Scientist: An arginine stands out at this site, beside a patch of leucines and a phenylalanine. The target is a DUF302 domain-containing protein from Sulfolobaceae, possibly just one domain of it, and the binder is an 81-residue minibinder.

Target sequence: MKEIVIKTELPYNYKKLKGFFISPGVLRLFYDAKSIEVAGNLSYIINNKYNAIVYFSMSDIVWEIYSKNNKLKNKISIWLYPIINDNTGLHLKFETSRILPLKRTLESEVKAEVELLKSLLDALRRF

Starting binder: SLKILRKQMFLAVELAFAFALADGVDEEELERRKKEMMNIIEAKGDQPWSDEELEEFSSKNGDLFGVNAEGLAKFLIKLAQ

Co-folded model of the target and the binder:
């Protein structure tokens, strides 16, 4: 699988952000998730089509998204840690089984999604 | 763009509820309230949002956004332009 690694800082409190990253909000961030249904404990259905599960692996939060053929489509590994000024460090690994787009284009797309989250967090923090 | 606005609105709801849960608000109440908000965004689909609709969305849920509700409305209105 292709992988993209992003290391960045999020302008919001670690304790609060930790809850977001184990929530279906991650699916809203990285997918055009128009609907999300609870399918079981830590298990979801996206757009009546894709299955997602979340679990812990050591200190990582791990999301796995499966195609309708039960093939692993994406794996998102998230590590969060507190940093100065009540901000949060993020180490994110995004893995995909997709052949396209090319790695450079995929990296730009994943970075853009993280930047959308940062802009919203910054807006919420200022007010 | 409408796609970006919809995504940011979904994310705002998810963040607000994750933050409220971390603050100790009752989970059952939050899940019911979250479903209502998500249904509003889903029902709008690809239709444009007016400034008034974005203000109402933010203020109606102002108890969850707190002092951030007015700021969220301004952010969303700017994003919709």
């Amino acid at each position: 699988m292709k992988e993209i690694v992003i290391k960045t800082e999020l302008p919001y409190n670690y304790k609060k952000l930790k809850g977001f990253f184990i929530s279906p909000g991650v699916l809203r961030l990285f997918y055009d998730a128009k609907s999300i249904e609870v399918a079981g404990n830590l298990s979801y259905i996206i757009n009546n089509k894709y299955n997602a599960i979340v679990y812990f692996s050591m200190s990582d939060i791990v999301w796995e998204i499966y195609s309708k053929n039960n093939k692993l489509k994406n794996k998102i590994s998230i590590w969060l840690y507190p940093i100065i000024n009540d901000n949060t460090g993020l180490h994110l690994k995004f893995e995909t089984s997709r052949i396209l787009p090319l790695k450079r284009t995929l990296e730009s797309e994943v970075k853009a999604e993280v930047e959308l989250l940062k802009s919203l967090l910054d807006a919420l923090r200022r007010f | 763009s409408l796609k970006i606005l919809r995504k940011q609105m979904f994310l705002a709801v998810e963040l607000a509820f994750a933050f409220a849960l971390a603050d100790g608000v009752d989970e059952e109440e939050l899940e019911r309230r979250k479903k209502e908000m998500m249904n509003i965004i889903e029902a709008k689909g690809d239709q444009p949002w007016s400034d008034e609709e974005l203000e109402e969305f933010s203020s109606k849920n102002g108890d969850l956004f707190g002092v951030n509700a007015e700021g969220l409305a301004k952010f969303l209105i700017k994003l919709a332009q």

Colleague: That arginine is the target's R28. Every structure and outcome here is a computed prediction, with nothing measured.

Scientist: Good or bad for binding: the binder changes R6K, E14L and N68Q?

Colleague: Very bad, by prediction. In helix 1, the binder's R6 and E14 form salt bridges with the target's D32 and R28, while loop residue N68 touches the target's F127. Leucine cannot pair with arginine, which may matter, but the mutant has no reliable pose to inspect.

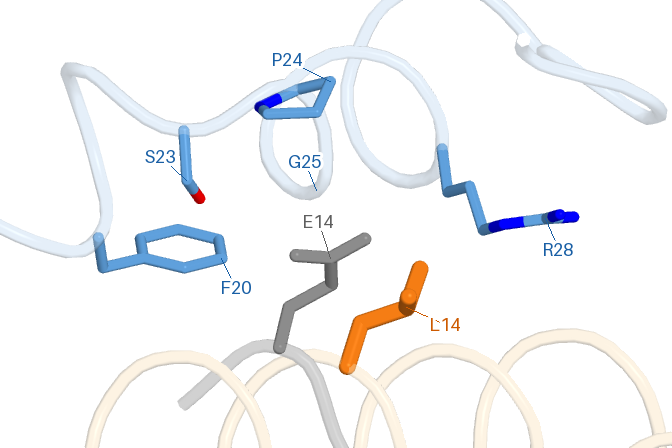
E14L near target F20, G25 and R28, with the old side chain gray, the new one orange and target residues blue. Dashes in these pictures mark polar contacts in a single prediction; the text follows the consensus of the predictions, so the two can differ.

Scientist: Tell me whether E14D, A22V and V67A affect binding.

Colleague: They seem to: predicted binding improves, and this becomes the parent sequence. The shorter D14 keeps the bridge to target R28 but leaves F20. V22, in helix 1, reaches target K15 as well as K16, while A67 in the loop loses target F127. The larger valine may help, though no change is isolated.

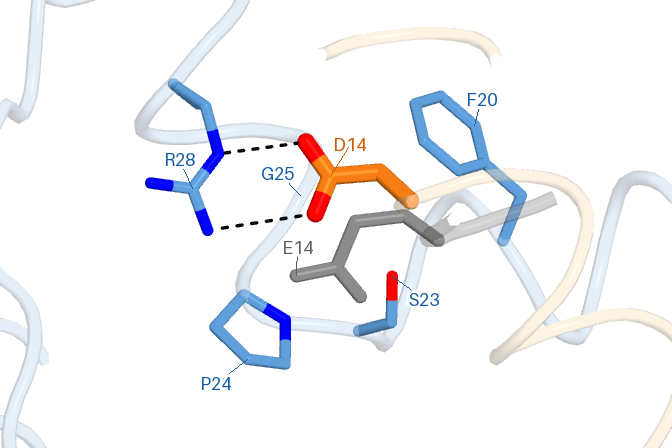
E14D near target F20, G25 and R28.

Scientist: Does the F10K, G71L mutant bind less well than the parent sequence?

Colleague: No, it is predicted to bind about as well, and the parent stays. K10 lies against target R28 as the phenylalanine does, despite the like charge. L71, in helix 4, rests on target R126 and F127, where glycine hardly makes contact. Both positions seem tolerant.

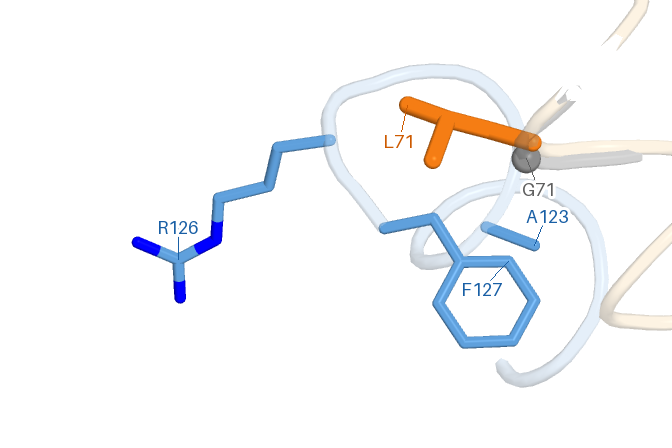
G71L near target A123, R126 and F127.

Scientist: Briefly, how does the mutant with V22I, N68V and F75L fare?

Colleague: Far worse in the prediction. The pose shifts, I22 loses target K15 and K16, and V68 loses target F127. In helix 4, F75 covers target S119, L120 and A123, whereas leucine meets L120 and L124. The broad ring may seat that helix better.

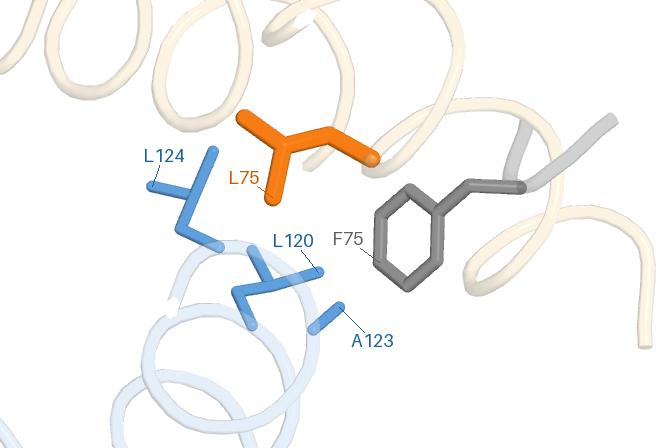
F75L near target L120, A123 and L124, with the old binder laid onto the new pose.

Scientist: How's binding affected by L11W, F19L and N68S?

Colleague: Negatively, and by a lot, the model suggests. In helix 1, W11 gains target R28 and L116 but loses F20. L19, on the same helix, keeps target Y12 and K16 but gives up the greasy L17 and L121. New hydrogen bonds, including one from S68 to the backbone of target L124, apparently don't compensate.

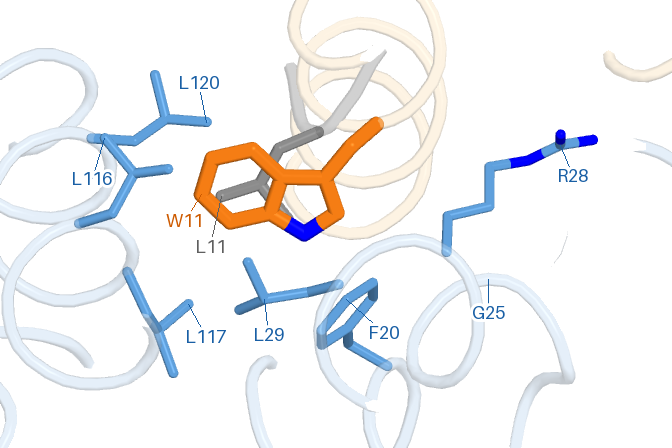
L11W near target F20, R28, L29, L116, L117 and L120.

Scientist: Are K7M, D14G and F19M likely to strengthen binding?

Colleague: No, they probably weaken it greatly. The binder gives up the charges that pair K7 with target E113 and D14 with target R28, along with the ring at 19. Glycine can also loosen a helix. No dependable pose emerges, so the cause remains open.

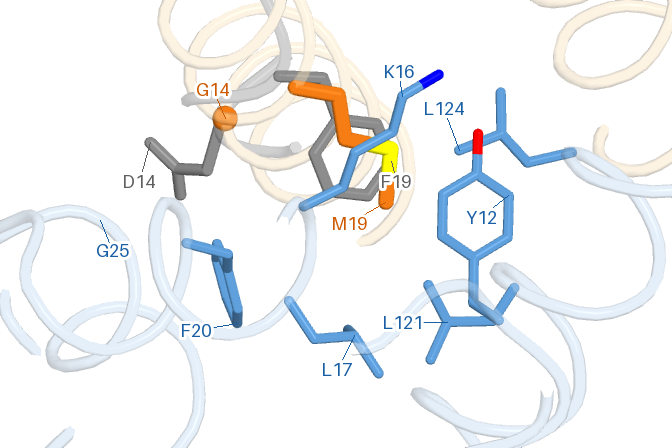
F19M and D14G near target Y12, K16, L17, F20, G25 and L121.

Scientist: L11A with F19I: good or bad?

Colleague: Predicted to be very bad. L11 touches target F20, L29, L117 and L120, but alanine reaches only L29. I19 trades target L17 and L121 for L124. Both side chains shrink, probably leaving the hydrophobic patch underfilled.

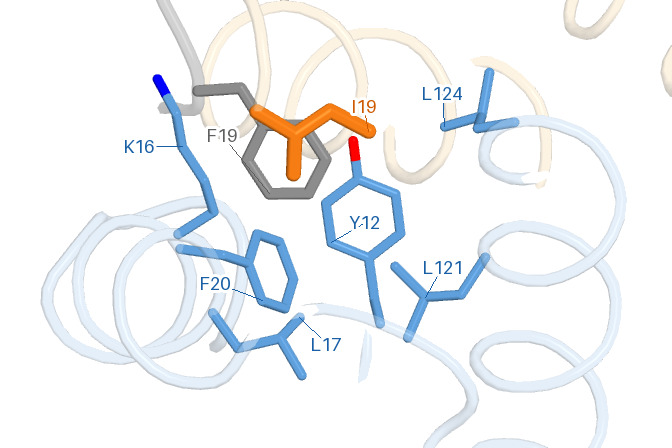
F19I near target Y12, K16, L17, F20, L121 and L124.

Scientist: Do D14E and A67V affect binding?

Colleague: They seem to: modelled binding improves, and this is the new parent sequence. Both restore starting residues. E14 keeps the bridge to target R28, and V67 now rests on target L124. The binder's K7 and N68 also gain hydrogen bonds to the backbone of target L29 and L124, respectively. Longer reach or a better seated loop could explain it.

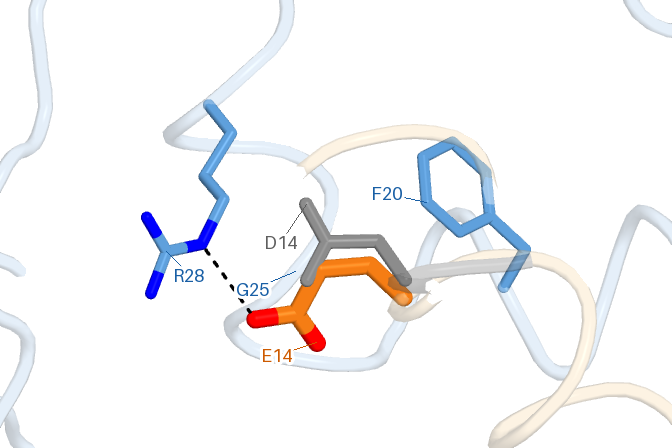
D14E near target F20, G25 and R28.

Scientist: Does the L72F, F75G mutant bind less well than this parent?

Colleague: Yes, much less well, as computed. In helix 4, F72 touches target L124 just as leucine does. G75 loses target L116, S119 and L120 and only grazes A123, and the binder's loop loses contacts with target L124. Removing the ring plausibly leaves a gap.

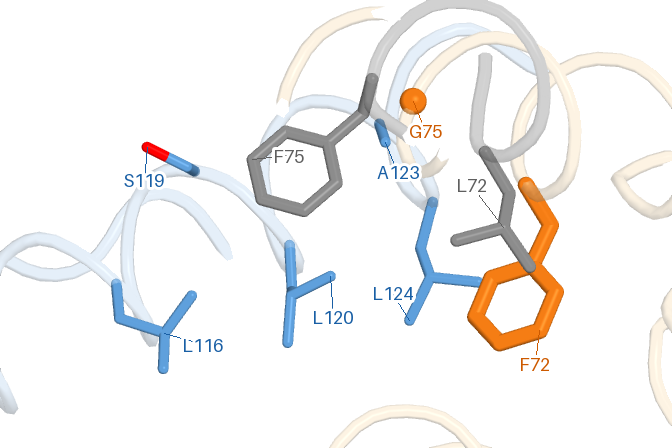
F75G and L72F near target L116, S119, L120, A123 and L124.

Scientist: How do L15Y, F19L and G71N fare?

Colleague: They are expected to fare far worse. L15, in helix 1, sits among target F20, L120, L121 and L124. Tyrosine gains Y12 but loses L120, perhaps being too long and polar for that space. L19 again loses target L17 and L121, and N71 remains at the fringe.

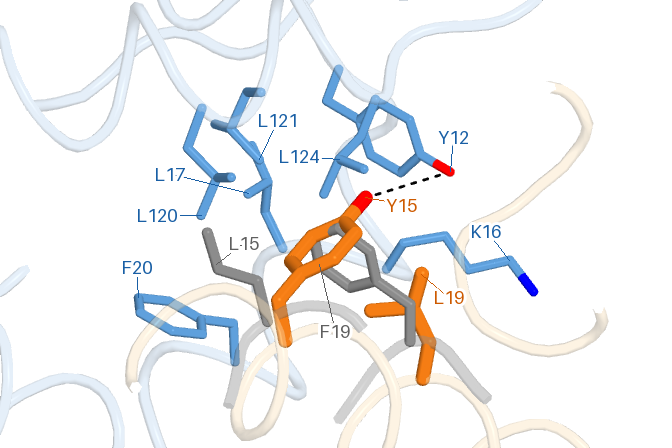
L15Y and F19L near target Y12, L17, F20, L120, L121 and L124.

Scientist: How's binding affected by L11E, A12H and F19S?

Colleague: Predicted binding drops sharply. E11 loses target F20 and L120 and brings a negative charge near target E113. H12 adds target L124 to alanine's contact with L120, while S19 keeps only target K16. Polar groups probably suit this oily surface poorly.

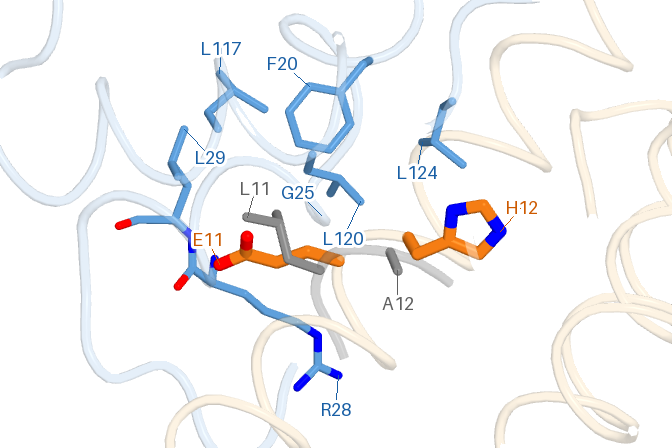
L11E and A12H near target F20, L29, L117, L120 and L124.

Scientist: Are L15K and D23A likely to strengthen binding?

Colleague: No, it probably becomes far weaker. K15 on the binder loses target F20, L120 and L121, touching just Y12 and L124. A23, in helix 1, drops the salt bridge to target K16. Either a charge among the leucines or the missing bridge could be responsible.

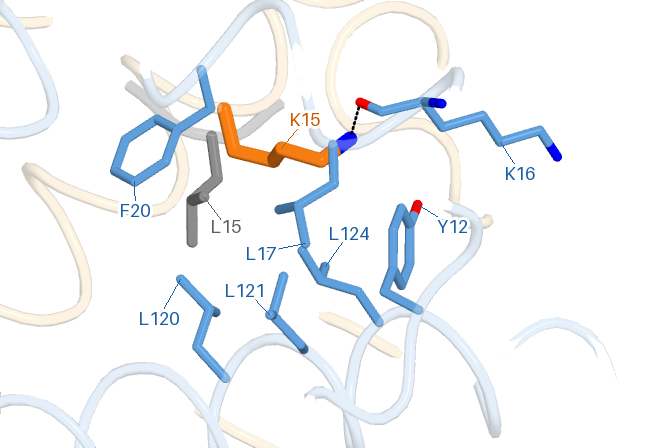
L15K near target Y12, F20, L120, L121 and L124.

Scientist: Good or bad: F17Y, V22A and N61L?

Colleague: Neither, in the prediction, so the parent stays. Binder positions 17, in helix 1, and 61, in helix 3, have no consistent contact with the target before or after. A22 still touches target K16, as valine does.

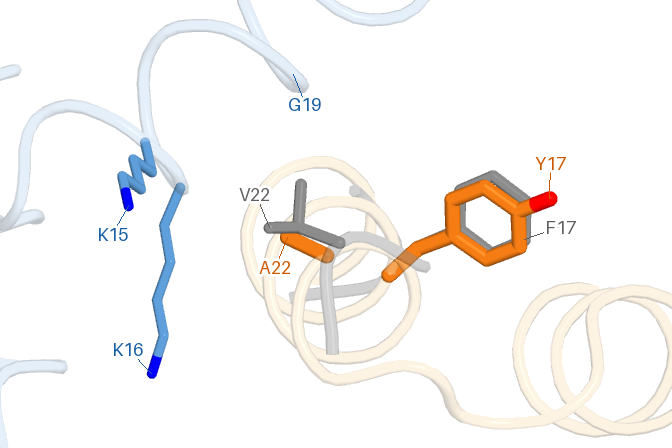
V22A and F17Y near target K15, K16 and G19.

Scientist: Tell me whether Q8L, L11F and F19I affect binding.

Colleague: They appear to: computed binding weakens greatly. L8, in helix 1, keeps glutamine's contact with target L116. F11 spreads onto target V26, R28 and L117, yet I19 holds only target Y12. Extra contact at 11 doesn't seem to offset the loss at 19, and may itself be crowding.

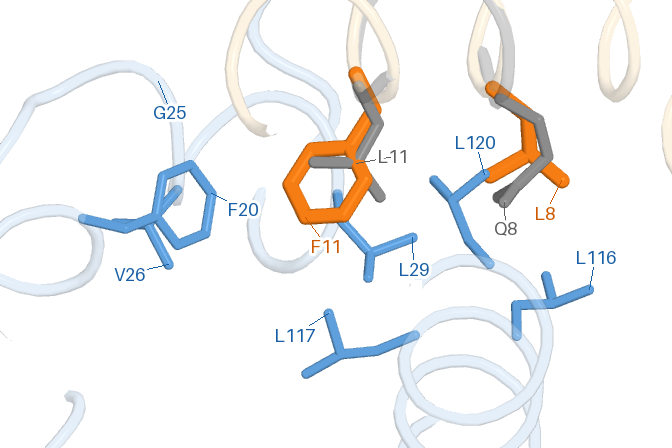
L11F and Q8L near target F20, V26, L29, L116, L117 and L120.

Scientist: Does the mutant with F19Y, E42L and F75L bind less well?

Colleague: Yes, far less well, the model predicts. Y19 keeps only target K16, so even an added hydroxyl may spoil the fit. L75 loses target L116 and S119. Position 42, in helix 2, merely brushes target K34 either way.

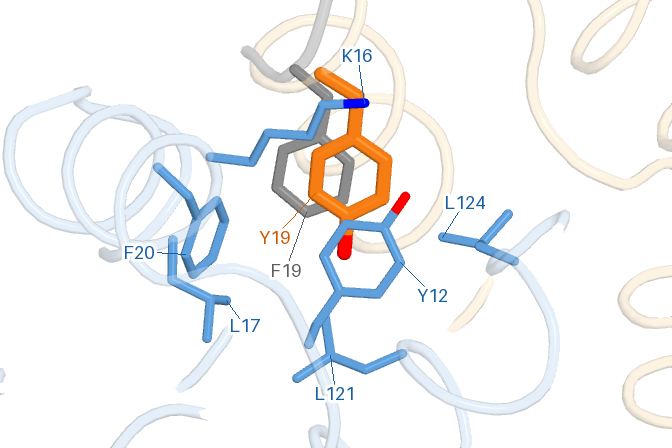
F19Y near target Y12, K16, L17, F20 and L121.

Scientist: How does Q8D with F19M fare against the parent sequence?

Colleague: Much worse, as modelled. D8 scarcely reaches target L116, and M19 loses target L17 and L121. The pose moves, and the binder's V67 and N68 leave target L124. Flexible methionine may be a poor substitute for a flat ring.

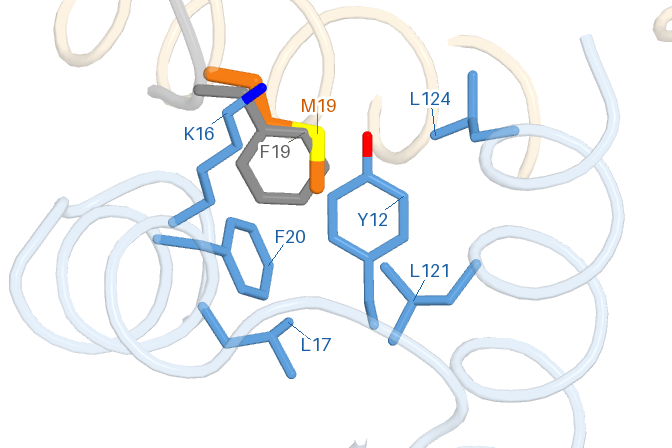
F19M near target Y12, K16, L17, F20 and L121.

Scientist: So which design is best overall?

Colleague: The parent sequence left by D14E and A67V: SLKILRKQMFLAVELAFAFALVDGVDEEELERRKKEMMNIIEAKGDQPWSDEELEEFSSKNGDLFGVNAEGLAKFLIKLAQ

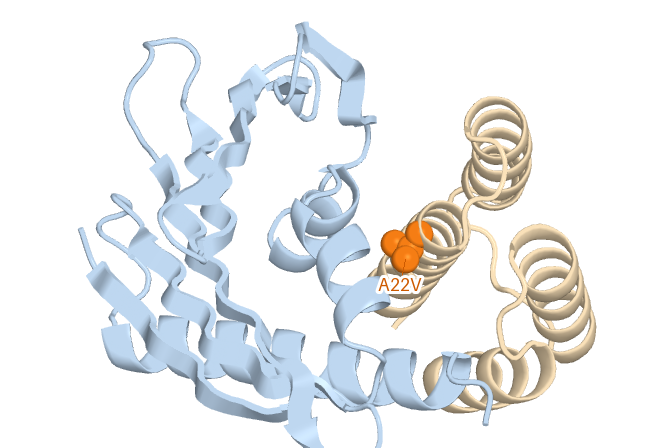
The final complex, with the target pale blue, the binder pale orange and the side chain that differs from the start as orange spheres.

Scientist: What separates it from the start, and what does this target want?

Colleague: Only A22V, yet its predicted binding is far better and its interface is confidently modelled. The contacts don't explain so large a gain, and restoring alanine alongside F17Y and N61L makes little difference, so the case for valine is uncertain.

The predictions favor a hydrophobic core on helix 1: binder L11 against target F20, L29 and L120, L15 against F20, L120, L121 and L124, and F19 against Y12, K16, L17 and L121. On helix 4, they favor F75 across target L116, S119, L120 and A123. Every mutant replacing one of these is predicted to be far worse, though each carries other changes too.

Around that core, they favor complementary charges: binder K7 for target E113, an acid at 14 for R28, and D23 for K16. Binder V67 and N68 hold the loop against target L124, while positions 10, 17, 61 and 71 look more forgiving. The predictions argue against shrinking or enlarging the core side chains, putting polar or charged groups among them, or removing those salt bridges.